# Antibody substitutions against a Maribacter DUF7668 domain-containing protein

The target is a DUF7668 domain-containing protein from Maribacter, possibly a single domain of it: MIDNDMHQLAYNLNNELLDYINHRNLNKLNSNYGITSAMFEEIEEVINDVGVDLKKVGLKIKGGKLLDIWEFDELNGYGVEVDLITINGERTDLTLITELDKVGEGYKLEYRQLGVM

The starting antibody Fv, numbered sequentially along its heavy (H:) and light (L:) chains, is: VH: DVQLQESGPSLVKPSQTLSLTCSVTGDSVSSHSWSWIRKFPGNRLEYMGYVFNSGRILYNPSLKSRISITRDTSKNQYYLDLNSVTTEDTATYYCANGYLLYWGQGTLVTVSA VL: DIVLTQSPATLSVTPGNSVSLSCRASQSVTGRLHWYQQKSHESPRLLIKYAKTLESGIPSRFSGSGSGTDFTLSINSVETEDFGMYFCQQRDFAQRTFGGGTKLEIK

Backbone model:
């Protein structure tokens, strides 16, 4: 069972990651999330494939219960799946997949995948 | 294009371990997430487990006590071990990617004395 | 656990007619509901993702609708290649479950 603090942390960190993606903040993407320029090009390609031009409109977390978080059965940590819409509220069918790794007494968010389904 | 193919025995005796291999081509097994699914006689589908690209795993709770999913990145394969099988484990076993878009052809495994 | 109940279990139809297949969830699903087709001797094929989005390469006679607990797969003007099993599937809260299936067969 995931408590409210963990859910809120996952939400806040995925929002931060999305903010850096939306603004093409390559320095923060790399330093905070280990996302290289090559990885970001792949992220942009996936976004373009669903008809979204990131240079014109950003992405945000689809509200409600569409942030899904669970604890892994092996190797400690949590998986997080986040459904996305455009800032304008348009459906994208994109899912952002991240993981929370325990680091000391806290957690670090790791980017894993952005894709459809 | 990603392709998956199951391989392994078609007959396993009760109480033994069912072991299957999924061979992946067209992408790296370490770059994506992967699943095992089975279809029982009578057409009921059951998700068995899911390995993430990080190597982390999520099992169907009903199978947790006897299932293991592993992978070998050098062979581009991932595996299913199901311990202590009974005749109720007779099914067609599928490997698939994590979002169930690409499926293997399936392999029938019969558990019989 | 979320249970997906599909109805009818079997649906007999003459090619050219239209049909609707039902999938009901035991509790609300947040839109991560997908539809699969499985023909005899084939693997399942994704038809509809996120309740309503047609997968690339799937004919436009297939469509999905619904939200919450009630979902429908519609086939407008069934063709002979459409006969087989149809499954709904959901993945809320990392839980993945399938409905029991609807067999679509020739009348």
């Amino acid at each position: 069972m995931i408590d409210n603090d963990m859910h809120q942390l996952a939400y806040n960190l995925n929002n931060e990651l999305l903010d850096y993606i939306n603004h093409r903040n390559l320095n923060k993407l790399n330093s905070n999330y280990g996302i290289t320029s090559a990885m970001f090009e792949e992220i942009e390609e996936v976004i373009n494939d669903v008809g979204v031009d990131l240079k014109k409109v950003g992405l945000k977390i689809k509200g409600g219960k569409l942030l899904d978080i669970w604890e892994f059965d092996e190797l400690n940590g949590y998986g997080v799946e986040v459904d996305l819409i455009t800032i304008n509220g348009e459906r994208t069918d994109l899912t952002l997949i991240t993981e929370l790794d325990k680091v000391g007494e806290g957690y670090k968010l790791e980017y894993r995948q952005l894709g459809v389904m | 294009d990603v392709q998956l193919q199951e391989s392994g025995p078609s007959l396993v005796k009760p109480s033994q371990t069912l072991s299957l291999t999924c061979s992946v081509t067209g992408d790296s097994v370490s770059s994506h997430s992967w699943s095992w699914i089975r279809k029982f006689p009578g057409n009921r589908l059951e998700y068995m487990g899911y390995v993430f690209n990080s190597g982390r795993i999520l099992y169907n709770p009903s199978l947790k006590s006897r299932i293991s999913i592993t992978r070998d990145t050098s062979k581009n394969q991932y595996y299913l071990d199901l311990n202590s099988v009974t005749t109720e484990d007779t099914a067609t076993y599928y490997c698939a990617n994590g979002y169930l878009l690409y499926w293997g052809q399936g392999t029938l495994v019969t558990v019989s004395a | 656990d979320i249970v997906l109940t599909q109805s009818p279990a079997t649906l007999s139809v003459t090619p050219g007619n239209s049909v609707s297949l039902s999938c009901r969830a035991s509790q609300s699903v947040t839109g991560r509901l997908h539809w699969y087709q499985q023909k005899s001797h084939e693997s399942p094929r994704l038809l509809i993702k996120y309740a309503k989005t047609l997968e690339s390469g799937i004919p436009s006679r297939f469509s999905g609708s619904g939200s919450g607990t009630d979902f429908t797969l519609s086939i407008n003007s069934v063709e002979t290649e459409d006969f087989g099993m149809y499954f709904c599937q959901q993945r809320d809260f990392a839980q993945r479950t399938f409905g029991g299936g609807t067999k679509l067969e020739i009348k």

All structures and binding effects here are computed rather than measured, and could be mistaken.

## L:Asp92Asn

Problem: Would the L:Asp92Asn mutant be preferred over the starting design for engaging the target?

Solution: No, the starting design is predicted to bind better and remains the current lead. The substitution removes a negative charge from CDR-L3, but neither antibody can be placed reliably on the target, so contacts cannot explain the difference.

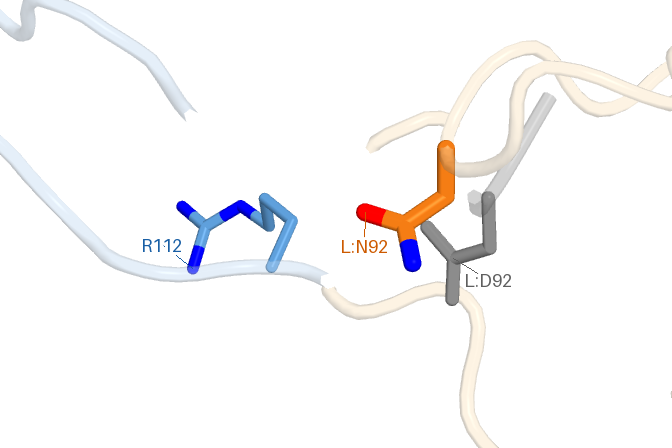
L:Asp92Asn is shown near target Arg112, with the old binder laid onto the new pose, the old side chain gray, the new one orange and target residues blue. Here and below, any dashes link polar atoms that lie close in one sampled model; the discussion ignores those that don't recur across predictions.

## L:Thr30Ile

Problem: Would L:Thr30Ile bind the target more weakly than the current lead, or more strongly?

Solution: More weakly, the prediction suggests, so L:Thr30 stays. A hydrophobic side chain replaces a small polar one in CDR-L1. The docking is uncertain with either, leaving the cause unknown.

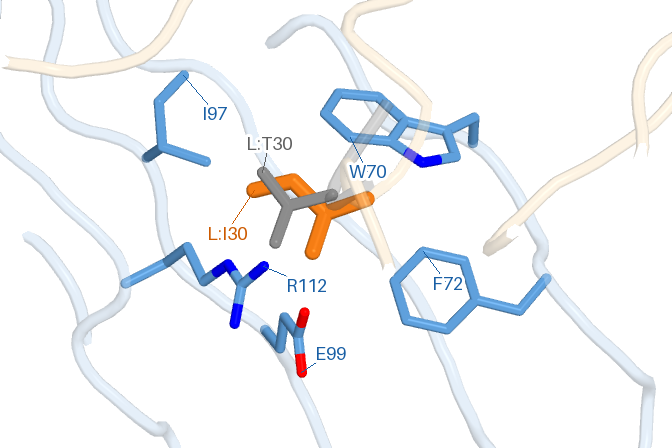
L:Thr30Ile is shown with target Trp70, Phe72, Ile97, Glu99 and Arg112, the old binder laid onto the new pose.

## L:Gly31Asp

Problem: What happens to binding if we go with L:Gly31Asp?

Solution: Predicted binding improves greatly, and this mutant becomes the current lead. With glycine at this CDR-L1 position, the antibody has no well-defined placement. With aspartate it settles on the target, forming a salt bridge to Lys62 in a target loop. That charge pair plausibly helps fix the orientation of the whole Fv.

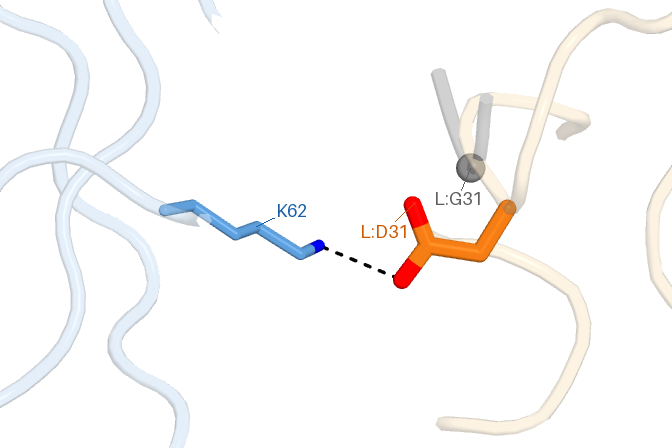
L:Gly31Asp is shown with target Lys62.

## H:Gly55Asp

Problem: Is H:Gly55Asp predicted to strengthen or weaken binding?

Solution: Neither; predicted binding stays about the same, and the lead is kept. Glycine and aspartate both merely graze target Leu75 from CDR-H2, so the new charge finds no partner. Elsewhere, the H:Ser33 backbone gains a hydrogen bond to target Gln113, while L:Phe93 leaves target Lys65.

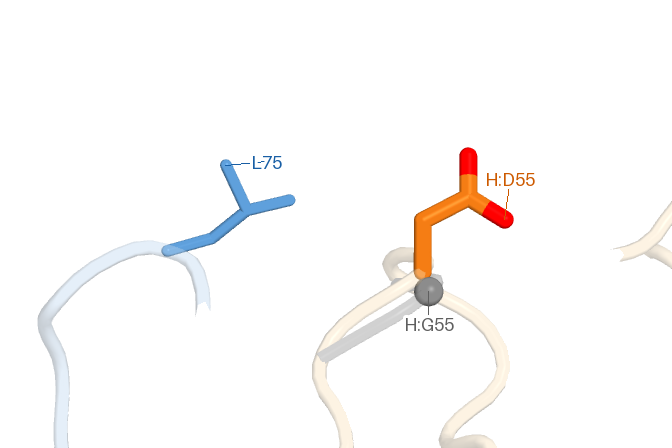
H:Gly55Asp is shown with target Leu75.

## L:Lys49Leu

Problem: Would L:Lys49Leu be preferred over the current lead?

Solution: No, the lead is predicted to bind far better. This framework lysine lies against target Asp93 and Met117, forming a salt bridge with the aspartate and a hydrogen bond to the methionine's backbone. Leucine can do neither of these polar jobs, and the mutant has no dependable docking. The lysine's charged tip appears to be an anchor, despite lying outside the CDRs.

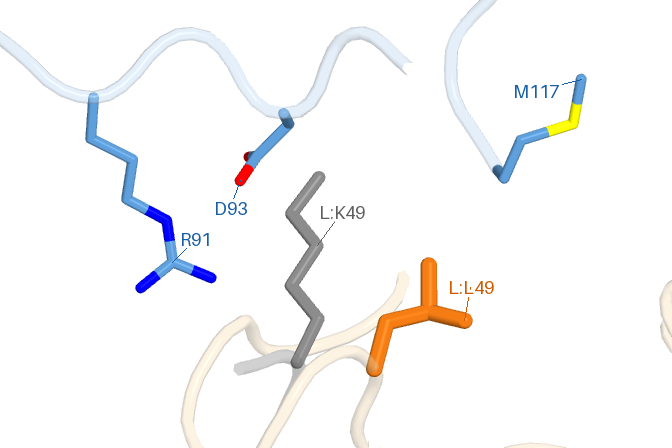
L:Lys49Leu is shown with target Arg91, Asp93 and Met117.

## H:His32Thr

Problem: Would H:His32Thr bind more weakly or more strongly than the current lead?

Solution: Probably neither; the predictions are roughly equal, and histidine stays. Both residues hydrogen-bond to target Gln113 from CDR-H1, suggesting that a polar group matters more here than a ring. H:Arg56 loses its hydrogen bond to the backbone of target Leu75, with little apparent cost.

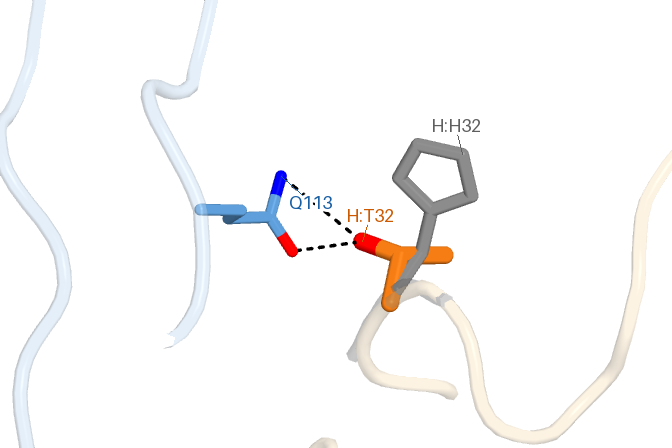
H:His32Thr is shown with target Gln113.

## H:Tyr99Asn

Problem: What does H:Tyr99Asn do to binding?

Solution: Predicted binding gets weaker, so the substitution is dropped. The CDR-H3 tyrosine covers a largely nonpolar patch of target Thr95, Ile97, Gly115, Val116 and Met117. Asparagine still meets Met117 and hydrogen-bonds to the Val116 backbone, but this seems a poor exchange for the ring's broad coverage. Other contacts also lapse, including H:Ile57 with target Glu74 and L:Lys49's packing against Met117.

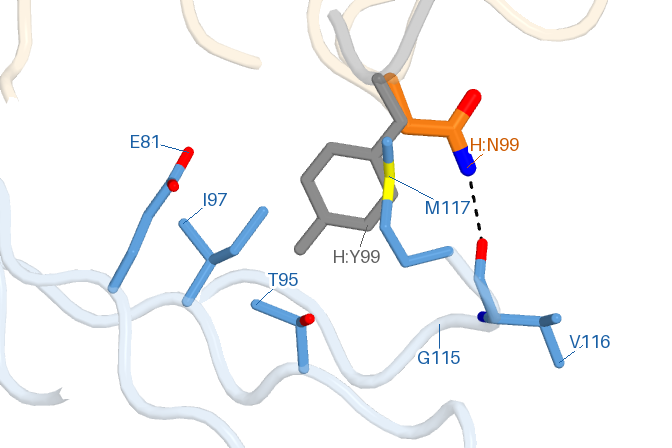
H:Tyr99Asn is shown with target Glu81, Thr95, Ile97, Gly115, Val116 and Met117.

## H:Ser54Lys

Problem: Is H:Ser54Lys expected to strengthen or weaken binding?

Solution: It is predicted to weaken binding severely, and the lead stands. In CDR-H2, serine hydrogen-bonds to target Glu99 and rests against target Arg112. Lysine might in principle pair with the glutamate, yet the mutant cannot be docked with confidence. Its length may not fit, and its charge may be unwelcome beside the arginine.

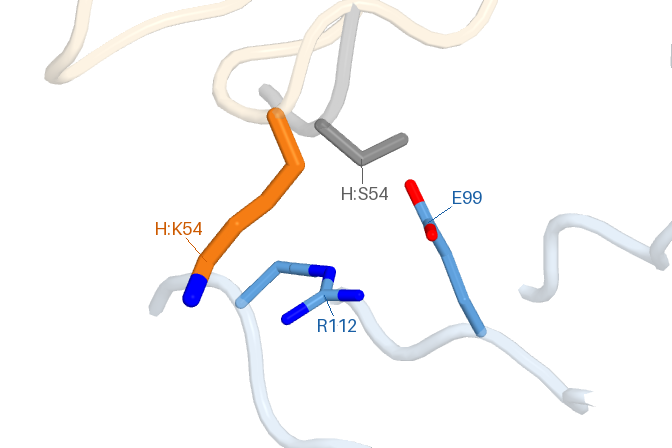
H:Ser54Lys is shown with target Glu99 and Arg112, the mutant laid onto the earlier design's pose.

## L:Ala94Gly

Problem: Would L:Ala94Gly be preferred over the current lead?

Solution: Yes, it is predicted to bind better and becomes the lead, retaining L:Asp31. The CDR-L3 alanine sits against target Trp70 and makes a backbone hydrogen bond to target Asp68, whereas glycine only brushes them.

The gains appear in CDR-H2. H:Tyr50 hydrogen-bonds to target Trp70, H:Arg56 reaches target Gly77, and H:Ile57 forms a backbone-to-backbone hydrogen bond with target Glu74. Removing the methyl group may provide room or flexibility that lets the heavy chain seat better.

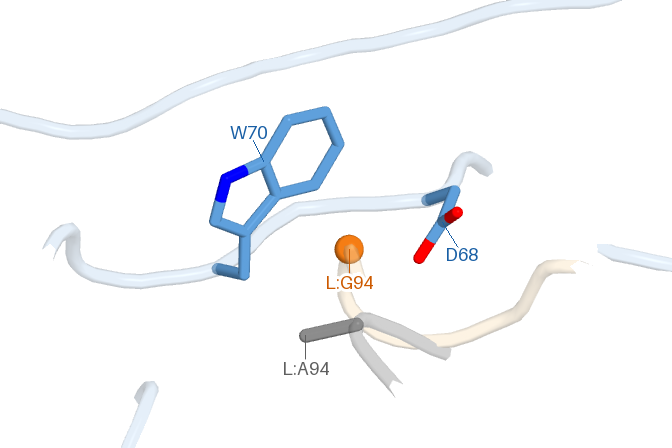
L:Ala94Gly is shown with target Asp68 and Trp70.

## H:Tyr99Val

Problem: Would H:Tyr99Val bind more weakly or more strongly than the current lead?

Solution: More weakly, according to the prediction, so tyrosine stays. The ring spans target Ile97, Gly115, Val116 and Met117, while valine only skims the last two. H:Leu101 also loses target Met117, and L:Thr53 no longer nestles against target Arg91. Since polar asparagine and nonpolar valine both fall short, this patch probably needs the reach and flat surface of a large ring.

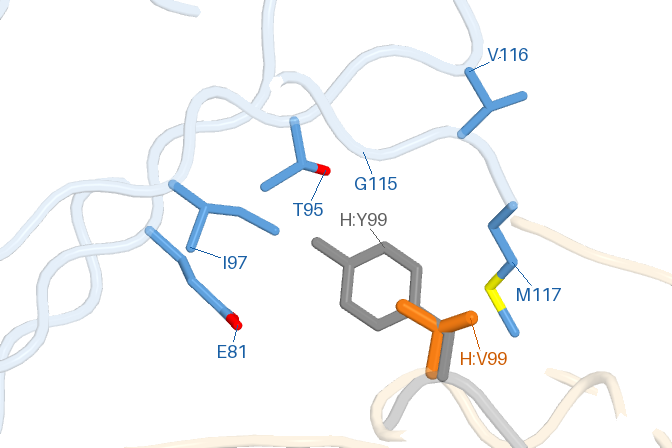
H:Tyr99Val is shown with target Glu81, Thr95, Ile97, Gly115, Val116 and Met117.

## L:Gly94Gln

Problem: What happens to binding with L:Gly94Gln?

Solution: Predicted binding gets much weaker, and glycine is kept. Glutamine presses against target Trp70, which glycine hardly reaches. Meanwhile H:Tyr50 loses its hydrogen bond to Trp70, H:Phe52 leaves target Glu99, and H:Asn53 trades a hydrogen bond with target Gln113 for one with the target's Arg112 backbone. Glycine leads both alanine and glutamine, suggesting that bulk here disturbs the fit of CDR-H2.

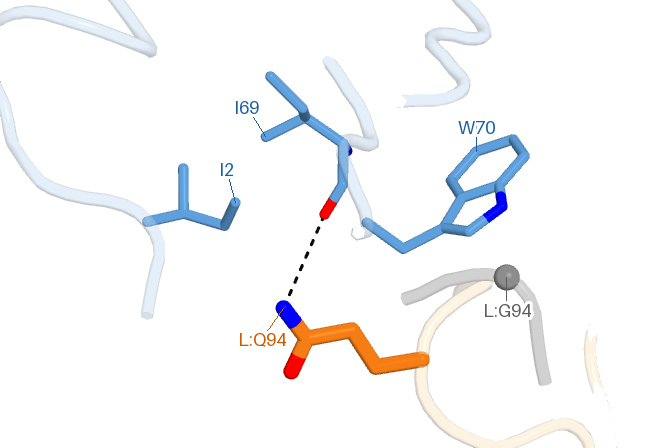
L:Gly94Gln is shown with target Ile2, Ile69 and Trp70.

## L:Asp92Asn

Problem: In the lead carrying L:Asp31 and L:Gly94, is L:Asp92Asn predicted to strengthen or weaken binding?

Solution: It is predicted to strengthen binding, and this mutant becomes the current lead. Aspartate forms a salt bridge with target Lys65 but also sits close to the like charge of target Asp68. Asparagine gives up the bridge and makes only slight contact with Asp68.

Removing the repulsion while keeping a similar shape may help, though charge need not be the whole explanation. The same substitution hurts the starting design, so its value depends on the surrounding sequence.

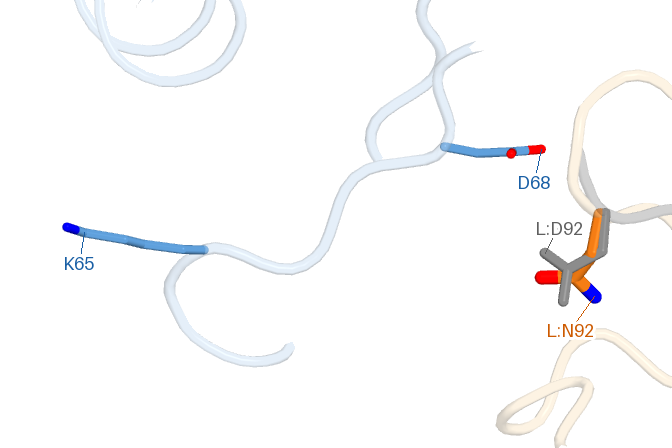
L:Asp92Asn is shown with target Lys65 and Asp68.

## H:Ser54Tyr

Problem: Would H:Ser54Tyr be preferred over the current lead?

Solution: No, the lead is predicted to bind better. Tyrosine hydrogen-bonds to target Glu99 as serine does, and adds packing against Glu99 and target Arg112, but the antibody shifts. H:Tyr50 loses target Trp70 and Phe72, while H:Ser33 and H:Asn53 form hydrogen bonds to target Gln113 and H:His32 loses its own. Together with the lysine mutant, this suggests that large side chains here displace the wider interface.

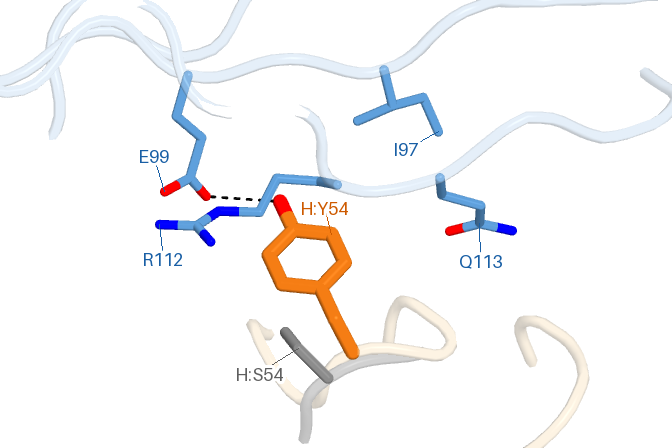
H:Ser54Tyr is shown with target Ile97, Glu99, Arg112 and Gln113, the old binder laid onto the new pose.

## H:Tyr59Asp

Problem: Would H:Tyr59Asp bind more weakly or more strongly than the current lead?

Solution: Much more weakly, by prediction, so it is discarded. This CDR-H2 tyrosine lies along target Asp73 and Glu74, hydrogen-bonding to Asp73 through its own backbone and also to Glu74. Aspartate keeps no lasting contact, probably because it is short and repelled by this acidic loop. H:Tyr50 also loses target Trp70 and Phe72, and gains such as a salt bridge from L:Arg91 to target Asp83 do not compensate.

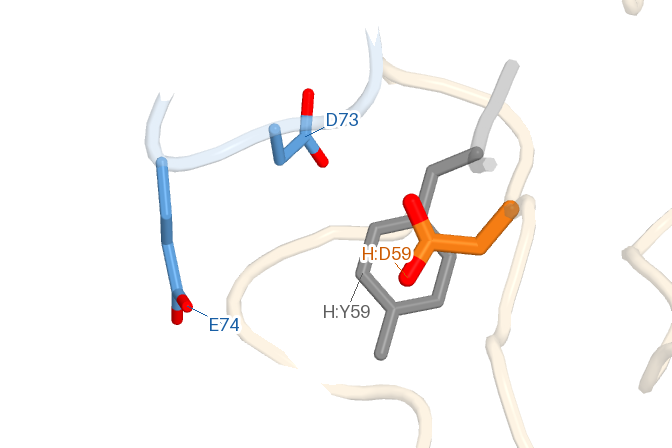
H:Tyr59Asp is shown with target Asp73 and Glu74.

## H:Tyr50Phe

Problem: What happens to binding if we choose H:Tyr50Phe?

Solution: Nothing much; predicted binding is roughly unchanged, and tyrosine stays. This CDR-H2 residue hydrogen-bonds to target Trp70 and leans on target Phe72, whereas phenylalanine lies against both. The hydroxyl seems dispensable while the ring remains. Its loss may also be offset at target Asp68, which gains a hydrogen bond from the L:Gly94 backbone and a salt bridge from L:Arg96.

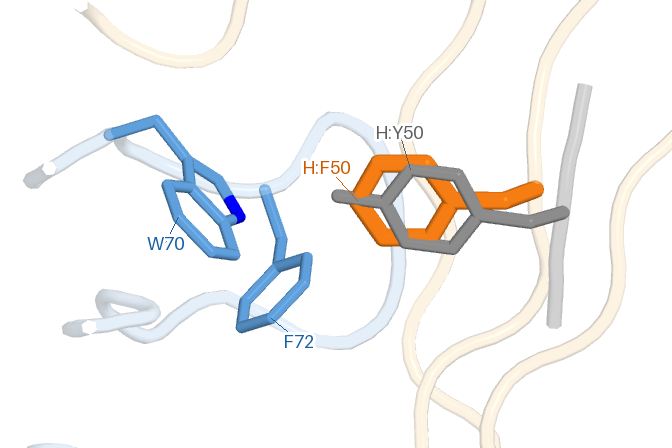
H:Tyr50Phe is shown with target Trp70 and Phe72.

## L:Asn92Ser

Problem: Is L:Asn92Ser predicted to strengthen or weaken binding?

Solution: It is predicted to weaken binding sharply, so asparagine stays. Both residues make only glancing contact with target Asp68, and the contacts do not explain the drop. Serine is also neutral, so removing the original charge is not sufficient. Asparagine may help shape CDR-L3, though that is conjecture.

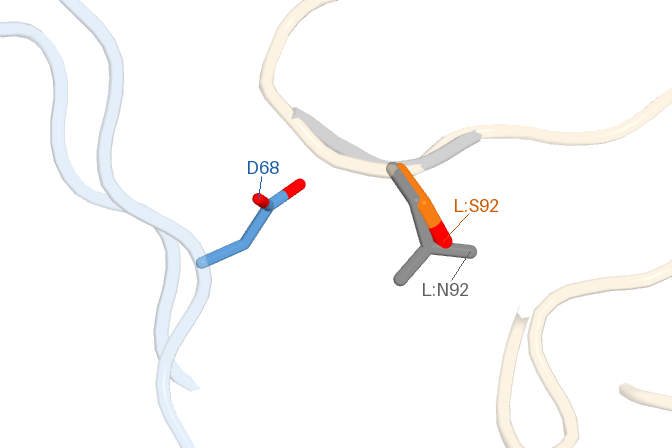
L:Asn92Ser is shown with target Asp68.

## The resulting design

The best design carries L:Gly31Asp/L:Asp92Asn/L:Ala94Gly. It has a confidently modelled interface and is predicted to bind far better than the start.

Its sequence is: VH: DVQLQESGPSLVKPSQTLSLTCSVTGDSVSSHSWSWIRKFPGNRLEYMGYVFNSGRILYNPSLKSRISITRDTSKNQYYLDLNSVTTEDTATYYCANGYLLYWGQGTLVTVSA VL: DIVLTQSPATLSVTPGNSVSLSCRASQSVTDRLHWYQQKSHESPRLLIKYAKTLESGIPSRFSGSGSGTDFTLSINSVETEDFGMYFCQQRNFGQRTFGGGTKLEIK

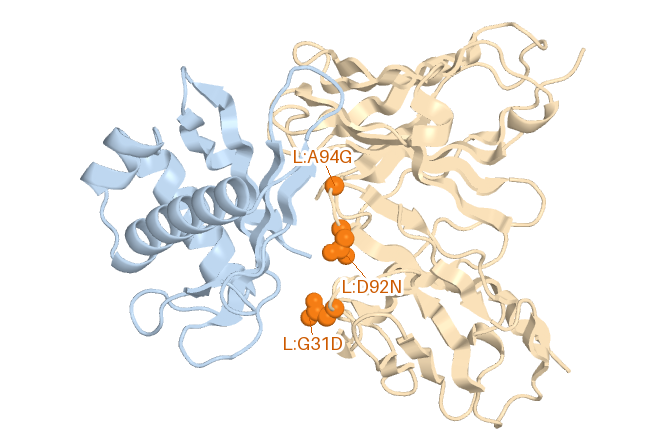
The whole final complex is shown with the target pale blue, the binder pale orange and side chains that differ from the start as orange spheres.

## What this target wants from a binder

The predictions favor matched charges on the light chain: an acid at L:31 for target Lys62, and lysine at L:49 for target Asp93 and the Met117 backbone. L:Arg32, L:Arg91 and L:Arg96, none of them varied, form salt bridges within the target's acidic cluster of Asp68, Glu81 and Asp83.

On the heavy chain, they favor aromatic rings: tyrosine at H:99 over the target patch from Ile97 to Met117, tyrosine at H:59 along target Asp73 and Glu74, and tyrosine or phenylalanine at H:50 against target Trp70 and Phe72. H:Phe52 and H:Leu58 also cover that aromatic pair, and H:Arg56 pairs with target Glu99 and Asp101, though these are untested.

The predictions also favor glycine at L:94, serine at H:54 and, once L:Asp31 and L:Gly94 are present, asparagine specifically at L:92. H:32 tolerates threonine, and H:55 tolerates aspartate. They disfavor bulk at L:94 or H:54, small side chains at H:99, an acid at H:59, leucine at L:49 and serine at L:92. An added local contact is not expected to help if it unseats the rest of the interface.